# Designing a minibinder against a winged helix regulator

The target is a winged helix family transcriptional regulator from Flavobacteriaceae.

Target sequence: MSNNNIYSNEVVFCNLKVDINKKKFFVDSKEVKLPKKEFKIIKLLISNPEKVFERKEIFDVVWGNDVIVGERTLDVHIRKLRKKIGGDYIRTIKGVGYALV

Starting binder: MTEKELRKFTKKQLLEMKIAMAKLAMILFPDNKKNFKAFKEFAEDMMFDAKEETQQDIDDIVDNMMFYQKQHKKAAKEKAARQ

Computed backbone of the complex, before any changes:
Amino acid sequence: MSNNNIYSNEVVFCNLKVDINKKKFFVDSKEVKLPKKEFKIIKLLISNPEKVFERKEIFDVVWGNDVIVGERTLDVHIRKLRKKIGGDYIRTIKGVGYALV
Amino acid sequence: MTEKELRKFTKKQLLEMKIAMAKLAMILFPDNKKNFKAFKEFAEDMMFDAKEETQQDIDDIVDNMMFYQKQHKKAAKEKAARQ
């Protein structure tokens, strides 16, 4: 329907906010500092809430195609991210991937 | 060196500094800049919250290091088979 993200520097979902240009992330309007991979992950998930991003898609976007990474790498970063955002925002779809809900 | 011995040595060294991680990576999977960079980035991400580093974070770093060592051994075996 609408695609106003071209004009928006911010992506908001519930109490989560990503500032795209400043590469900053907020929970309840308070900045939460994230390492690069965690930021890339939440930026991807918040771009399309409720979409199940497949593991391969997340790996391609966050790590790229020119390096081999272990399959657990994504799960470890999701664990770290979950600790920082609280609640049950990130849902595991077993065998498929992850969604922000 | 056994994985158990590596885990003990690696935890102590990872708690001390990045230099220990770099030395271990050079021993375990030498001559692969991409794998070294990938491991280094993983370790840095896990240690981002260094004040409250958990045993789980250290174990994840060791597991990641072992993953790249296995990749290195596999690649070396395949290269030897081709001569």

Every structure and every verdict on binding here is computed, not measured.

## Helices 3 and 4 of the binder

Q: What does M46L/N64F do to the starting design?

A: The predicted effect is strongly negative. Binder Met46, on helix 3, lies against target Val76, His77 and Lys80, while binder Asn64, on helix 4, grazes target Thr73. The mutant cannot be placed reliably on the target. Branched leucine may fit worse than flexible methionine, or phenylalanine may crowd the interface.

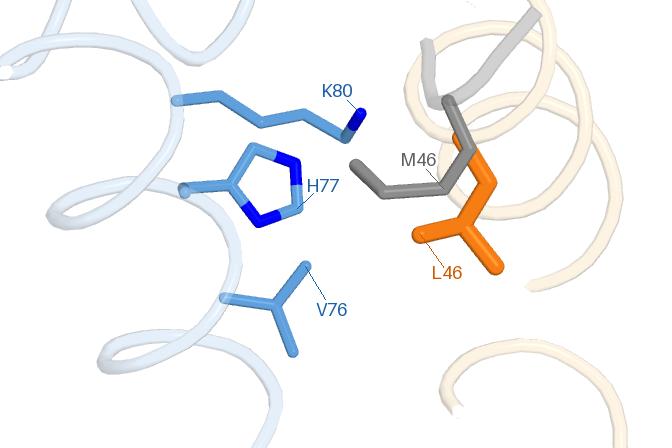
M46L is shown beside target Val76, His77 and Lys80, with the old side chain gray, the new one orange and target residues blue. The close-ups each come from a single predicted structure, whose polar contacts are dashed; the text follows the consensus of the predictions, so the two can differ.

Q: How does E41R/F67L fare?

A: It comes out far behind in the prediction, with no trustworthy bound structure. Binder Glu41, on helix 3, forms a salt bridge with target Lys37, which arginine would be expected to repel. Binder Phe67, on helix 4, covers the target loop at Ile68, Val69 and Gly70, where leucine offers less surface. Either mutation could be responsible.

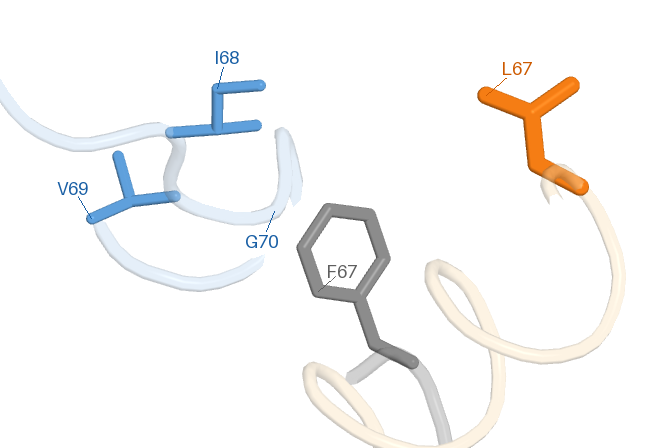
F67L is overlaid on the earlier pose beside target Ile68, Val69 and Gly70.

Q: What about F67V on its own?

A: This is predicted to diminish binding, and the binder's placement becomes uncertain. Valine is hydrophobic but short, and probably cannot span target Ile68 to Gly70 as a flat aromatic ring does.

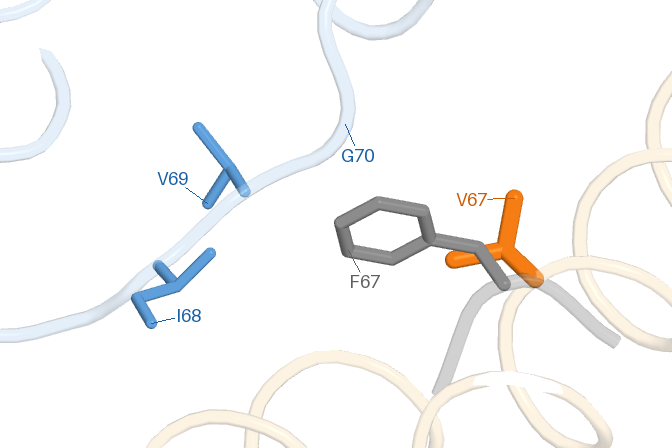
F67V is overlaid on the earlier pose beside target Ile68, Val69 and Gly70.

Q: What follows from K34A/N35V, early in helix 3?

A: The pair is predicted to be very harmful. Binder Lys34 donates a hydrogen bond to the backbone of target Asp66, and binder Asn35 brushes target Ile68. No dependable complex emerges, perhaps because neither new side chain can hydrogen bond to this loop's backbone.

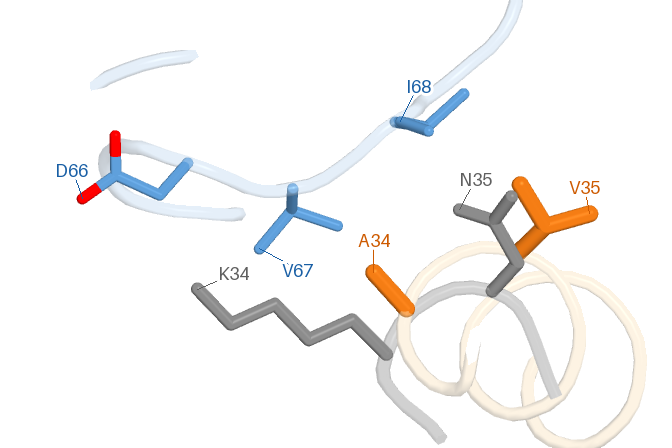
K34A/N35V appears with target Asp66, Val67 and Ile68.

Q: Where does A38R/D57E land?

A: Far behind in the prediction, without a settled binding mode. Binder Ala38, on helix 3, just reaches target Val67, and arginine may be too bulky there. Binder Asp57, on helix 4, pairs with target Lys80; glutamate keeps the charge but extends it further. This round cannot separate the two.

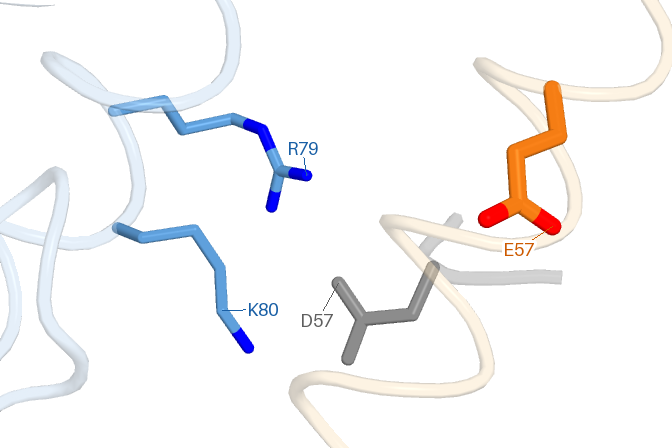
D57E is superimposed on the earlier pose near target Arg79 and Lys80.

Q: And A38S/D57N, at the same positions?

A: The predicted effect is again strongly negative, and the placement unreliable. Neutral asparagine cannot keep the salt bridge to target Lys80, while serine brings a polar group toward target Val67. Either could be costly.

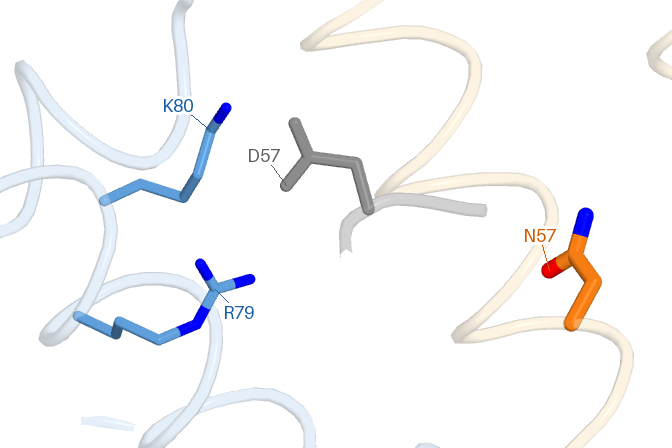
D57N is superimposed on the earlier pose near target Arg79 and Lys80.

Q: What comes of F48I/Q56H?

A: It is predicted to diminish binding sharply, leaving the bound arrangement in doubt. Binder Phe48, on helix 3, lies across target Lys33, Leu34 and Pro35, and binder Gln56, on helix 4, skims target Arg79. Aromatic rings stack well on proline, so isoleucine may be a poor substitute, though the histidine could also contribute. The starting sequence remains the best design so far.

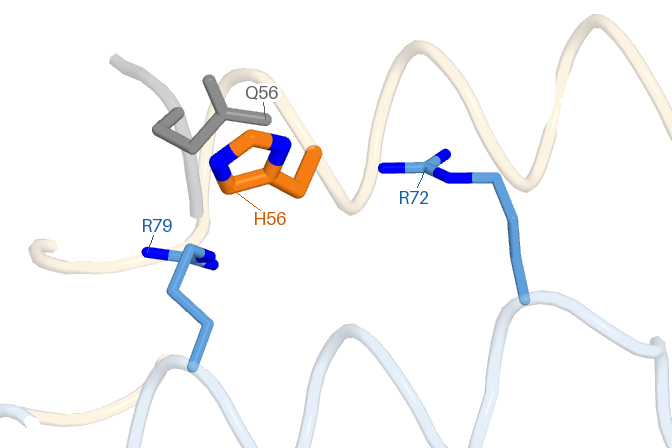
Q56H is superimposed on the earlier pose near target Arg72 and Arg79.

## The loop before helix 3

Q: What happens with N32H?

A: It is predicted to boost binding greatly, and is carried forward in the best design so far. Neither asparagine nor histidine at this loop position touches the target steadily, but contacts shift elsewhere. Binder Asn35 now rests on target Ile68 and hydrogen bonds to its backbone, while binder Tyr68 gives up its own bond to that backbone. Binder Met46 loses touch with target His77, and binder Lys11 comes near the similarly charged target Lys80. Histidine may act indirectly, by settling the start of helix 3 against the target loop.

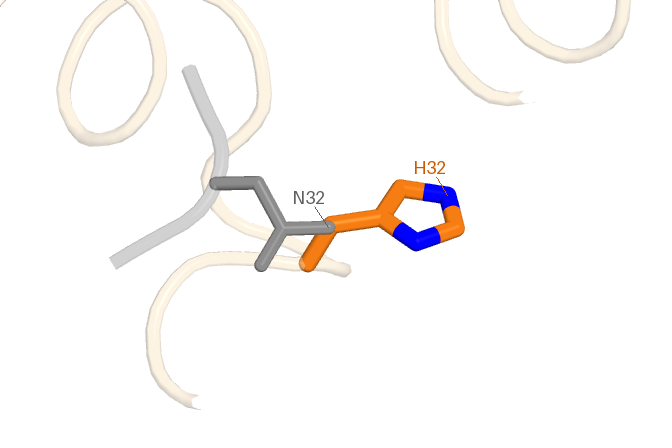
N32H is shown with the old binder overlaid on the new pose, and no target residue is near enough to draw.

## Polar side chains along the interface

Q: What does D57E do by itself?

A: It is predicted to be harmless, about level with the best design so far, and is not kept. Binder Asp57 now forms salt bridges with both target Arg79 and Lys80; glutamate retains the one to Lys80, and binder Lys11 no longer sits close to that lysine. Either acid seems to serve. This suggests that A38R was the trouble in A38R/D57E, although that round lacked His32.

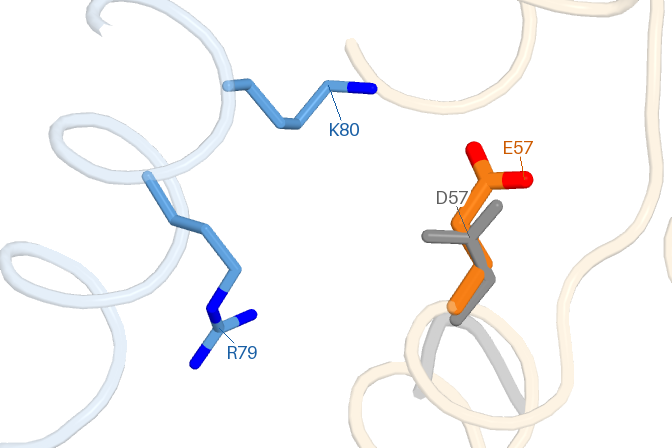
D57E is shown next to target Arg79 and Lys80.

Q: How does N64Q compare?

A: It comes out far behind in the prediction. Like binder Asn64, glutamine only grazes target Thr73, but over on helix 3, binder Asp49 loses its packing and its salt bridge with target Lys80. The longer side chain may shift how the binder sits. A shortage of room would also fit the earlier round containing N64F.

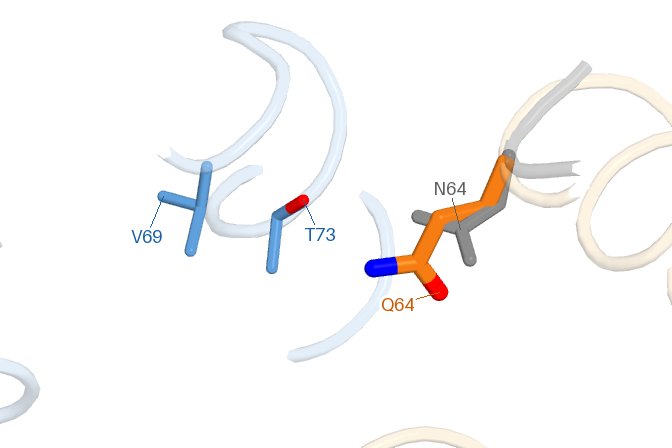
N64Q appears beside target Val69 and Thr73.

Q: What is the effect of N35I?

A: The predicted effect is strongly negative, and the binder finds no reliable position. Binder Asn35 both touches target Ile68 and hydrogen bonds to its backbone. Isoleucine could offer the packing but not the bond, so the amide appears to matter. Valine, in the earlier K34A/N35V, has the same limitation.

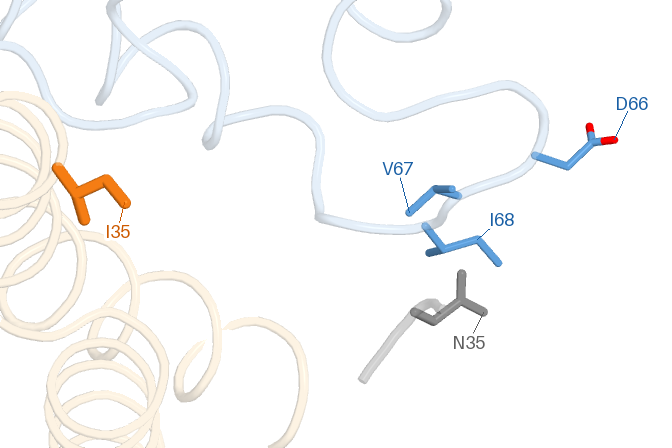
N35I is overlaid on the earlier pose beside target Asp66, Val67 and Ile68.

Q: Where does Q56F leave the design?

A: Far behind in the prediction, with an uncertain complex. In the best design so far, binder Gln56 rests against target Arg79. A rigid, nonpolar ring may suit this charged patch less well than a flexible amide, and histidine, tried here earlier alongside F48I, is also a ring.

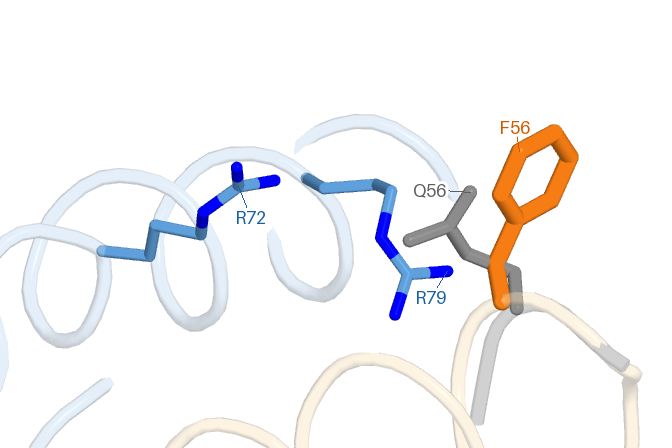
Q56F is shown with target Arg72 and Arg79.

Q: What about D63R, further along helix 4?

A: This is predicted to be very harmful, and no convincing bound structure results. Binder Asp63 forms a salt bridge with target Arg72. Reversing the charge removes that attraction and probably sets two positive side chains against each other.

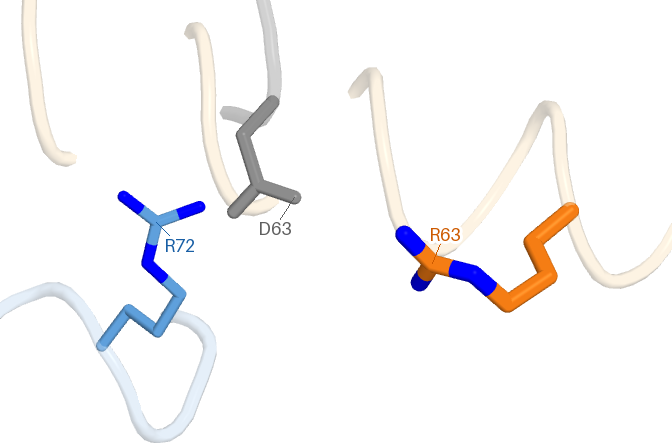
D63R is superimposed on the earlier pose near target Arg72.

Q: How do Q56E/N64Q behave together?

A: They are predicted to diminish binding. Binder Glu56 turns the packing against target Arg79 into a salt bridge, while binder Gln64 lacks even the light contact that Asn64 has with target Thr73. Elsewhere, binder Asp49 stops packing against target Lys80, and binder Glu52 loses its salt bridge to target Lys83. The setback is smaller than with N64Q alone, so the new acid may compensate in part, but Q56E is not tested by itself.

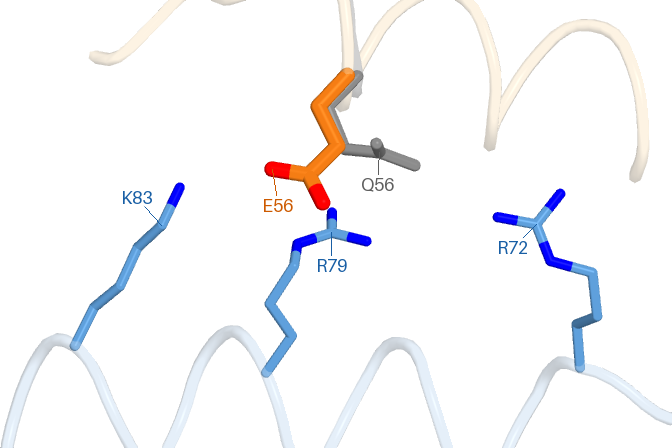
Q56E appears among target Arg72, Arg79 and Lys83.

## Behind the binding face

Q: What does L24E/A43G bring?

A: The predicted effect is positive, and both mutations join N32H in the best design so far. Binder positions 24, on helix 2, and 43, on helix 3, have no lasting contact with the target before or after, so contacts do not explain the gain. Extra negative charge may suit this lysine- and arginine-rich site, or glycine may let helix 3 adjust, but neither mutation can be credited alone.

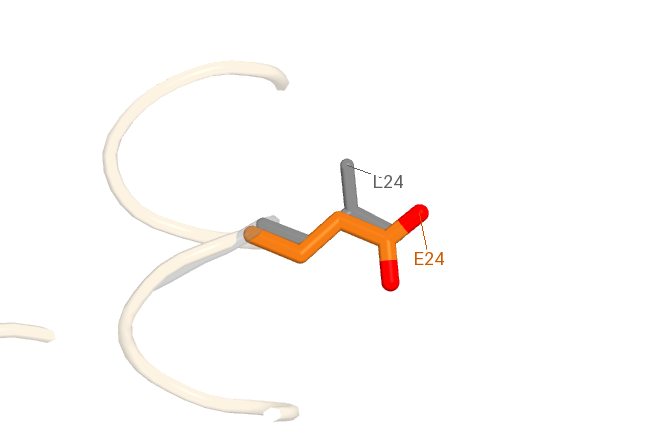
L24E is shown with no target residue close enough to appear.

Q: And K18M/M21K, both on helix 2?

A: The pair comes out ahead in the prediction and is carried forward too. In effect, a lysine and a methionine trade places on the binder, leaving its net charge unchanged. Neither position engages the target steadily in either design. The exchange might improve the binder's own packing, but the interface contacts offer no explanation.

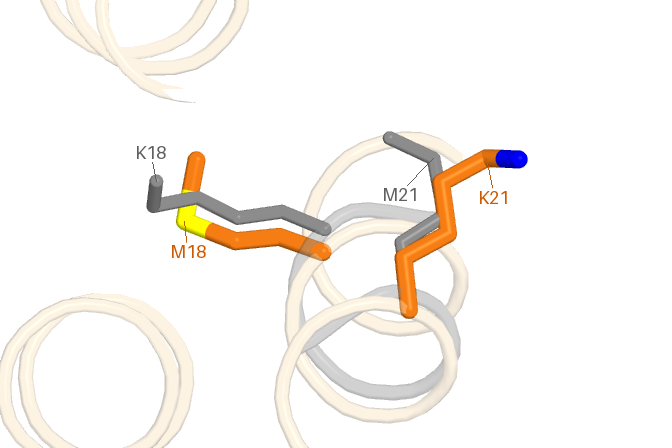
K18M/M21K is shown with no target residue within drawing range.

## The middle of helix 3

Q: What does E41I do?

A: It is predicted to diminish binding greatly. Binder Glu41 now forms salt bridges with target Lys36 and Lys37 and also lies against Lys37. Isoleucine keeps that packing but loses both bridges, and target His77 now touches binder Phe42 in place of binder Asp45. The negative charge seems to be what matters here, which also fits the earlier round containing E41R.

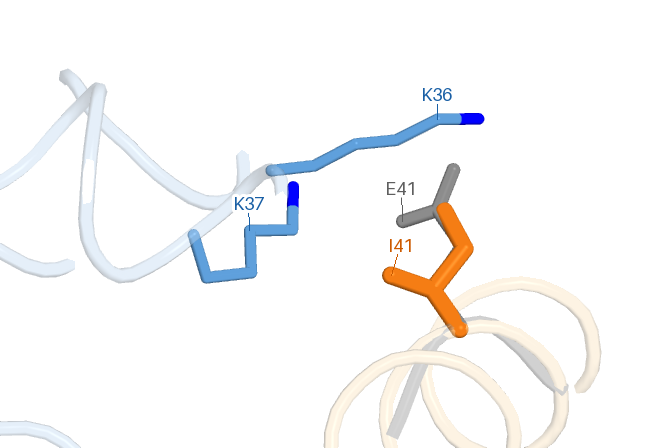
E41I appears beside target Lys36 and Lys37.

## The whole interface

The best design overall carries K18M/M21K/L24E/N32H/A43G. It comes out far ahead of the start in the prediction, and its interface is modelled with confidence.

Final binder: MTEKELRKFTKKQLLEMMIAKAKEAMILFPDHKKNFKAFKEFGEDMMFDAKEETQQDIDDIVDNMMFYQKQHKKAAKEKAARQ

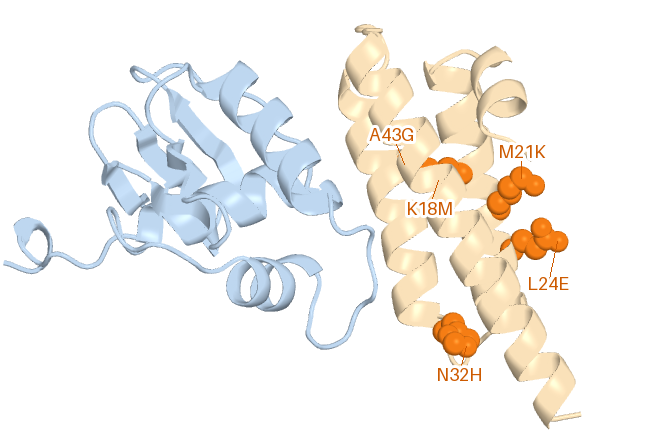
The final complex is shown with the target pale blue, the binder pale orange and the side chains that differ from the start as orange spheres.

The predictions favor an acidic face on binder helices 3 and 4, matched to the target's positive side chains. Binder Glu41 meets target Lys36 and Lys37, binder Asp49 meets target Lys80 and Lys84, and binder Glu52, in the connecting loop, meets target Lys83. On helix 4, binder Asp57 pairs with target Arg79 and Lys80, binder Asp60 with target Arg79, and binder Asp63 with target Arg72. Single mutations give the clearest support for acids at positions 41 and 63, while position 57 accepts either aspartate or glutamate.

Among these charges, the favored design keeps large hydrophobic side chains. Binder Phe42 and Met46 cover the target helix around Val76, binder Phe48 covers target Lys33 to Pro35, and binder Phe67 covers target Ile68 to Gly70. Binder Asn35 and Asp45 add hydrogen bonds to the target backbone at Ile68 and Lys37, respectively.

The predictions argue against removing or reversing the interface acids, shrinking the aromatic rings, making binder position 35 hydrophobic, putting a ring at 56 or enlarging 64. They favor preserving the contact face and varying the positions around it, since every predicted gain here comes from residues with no steady contact with the target.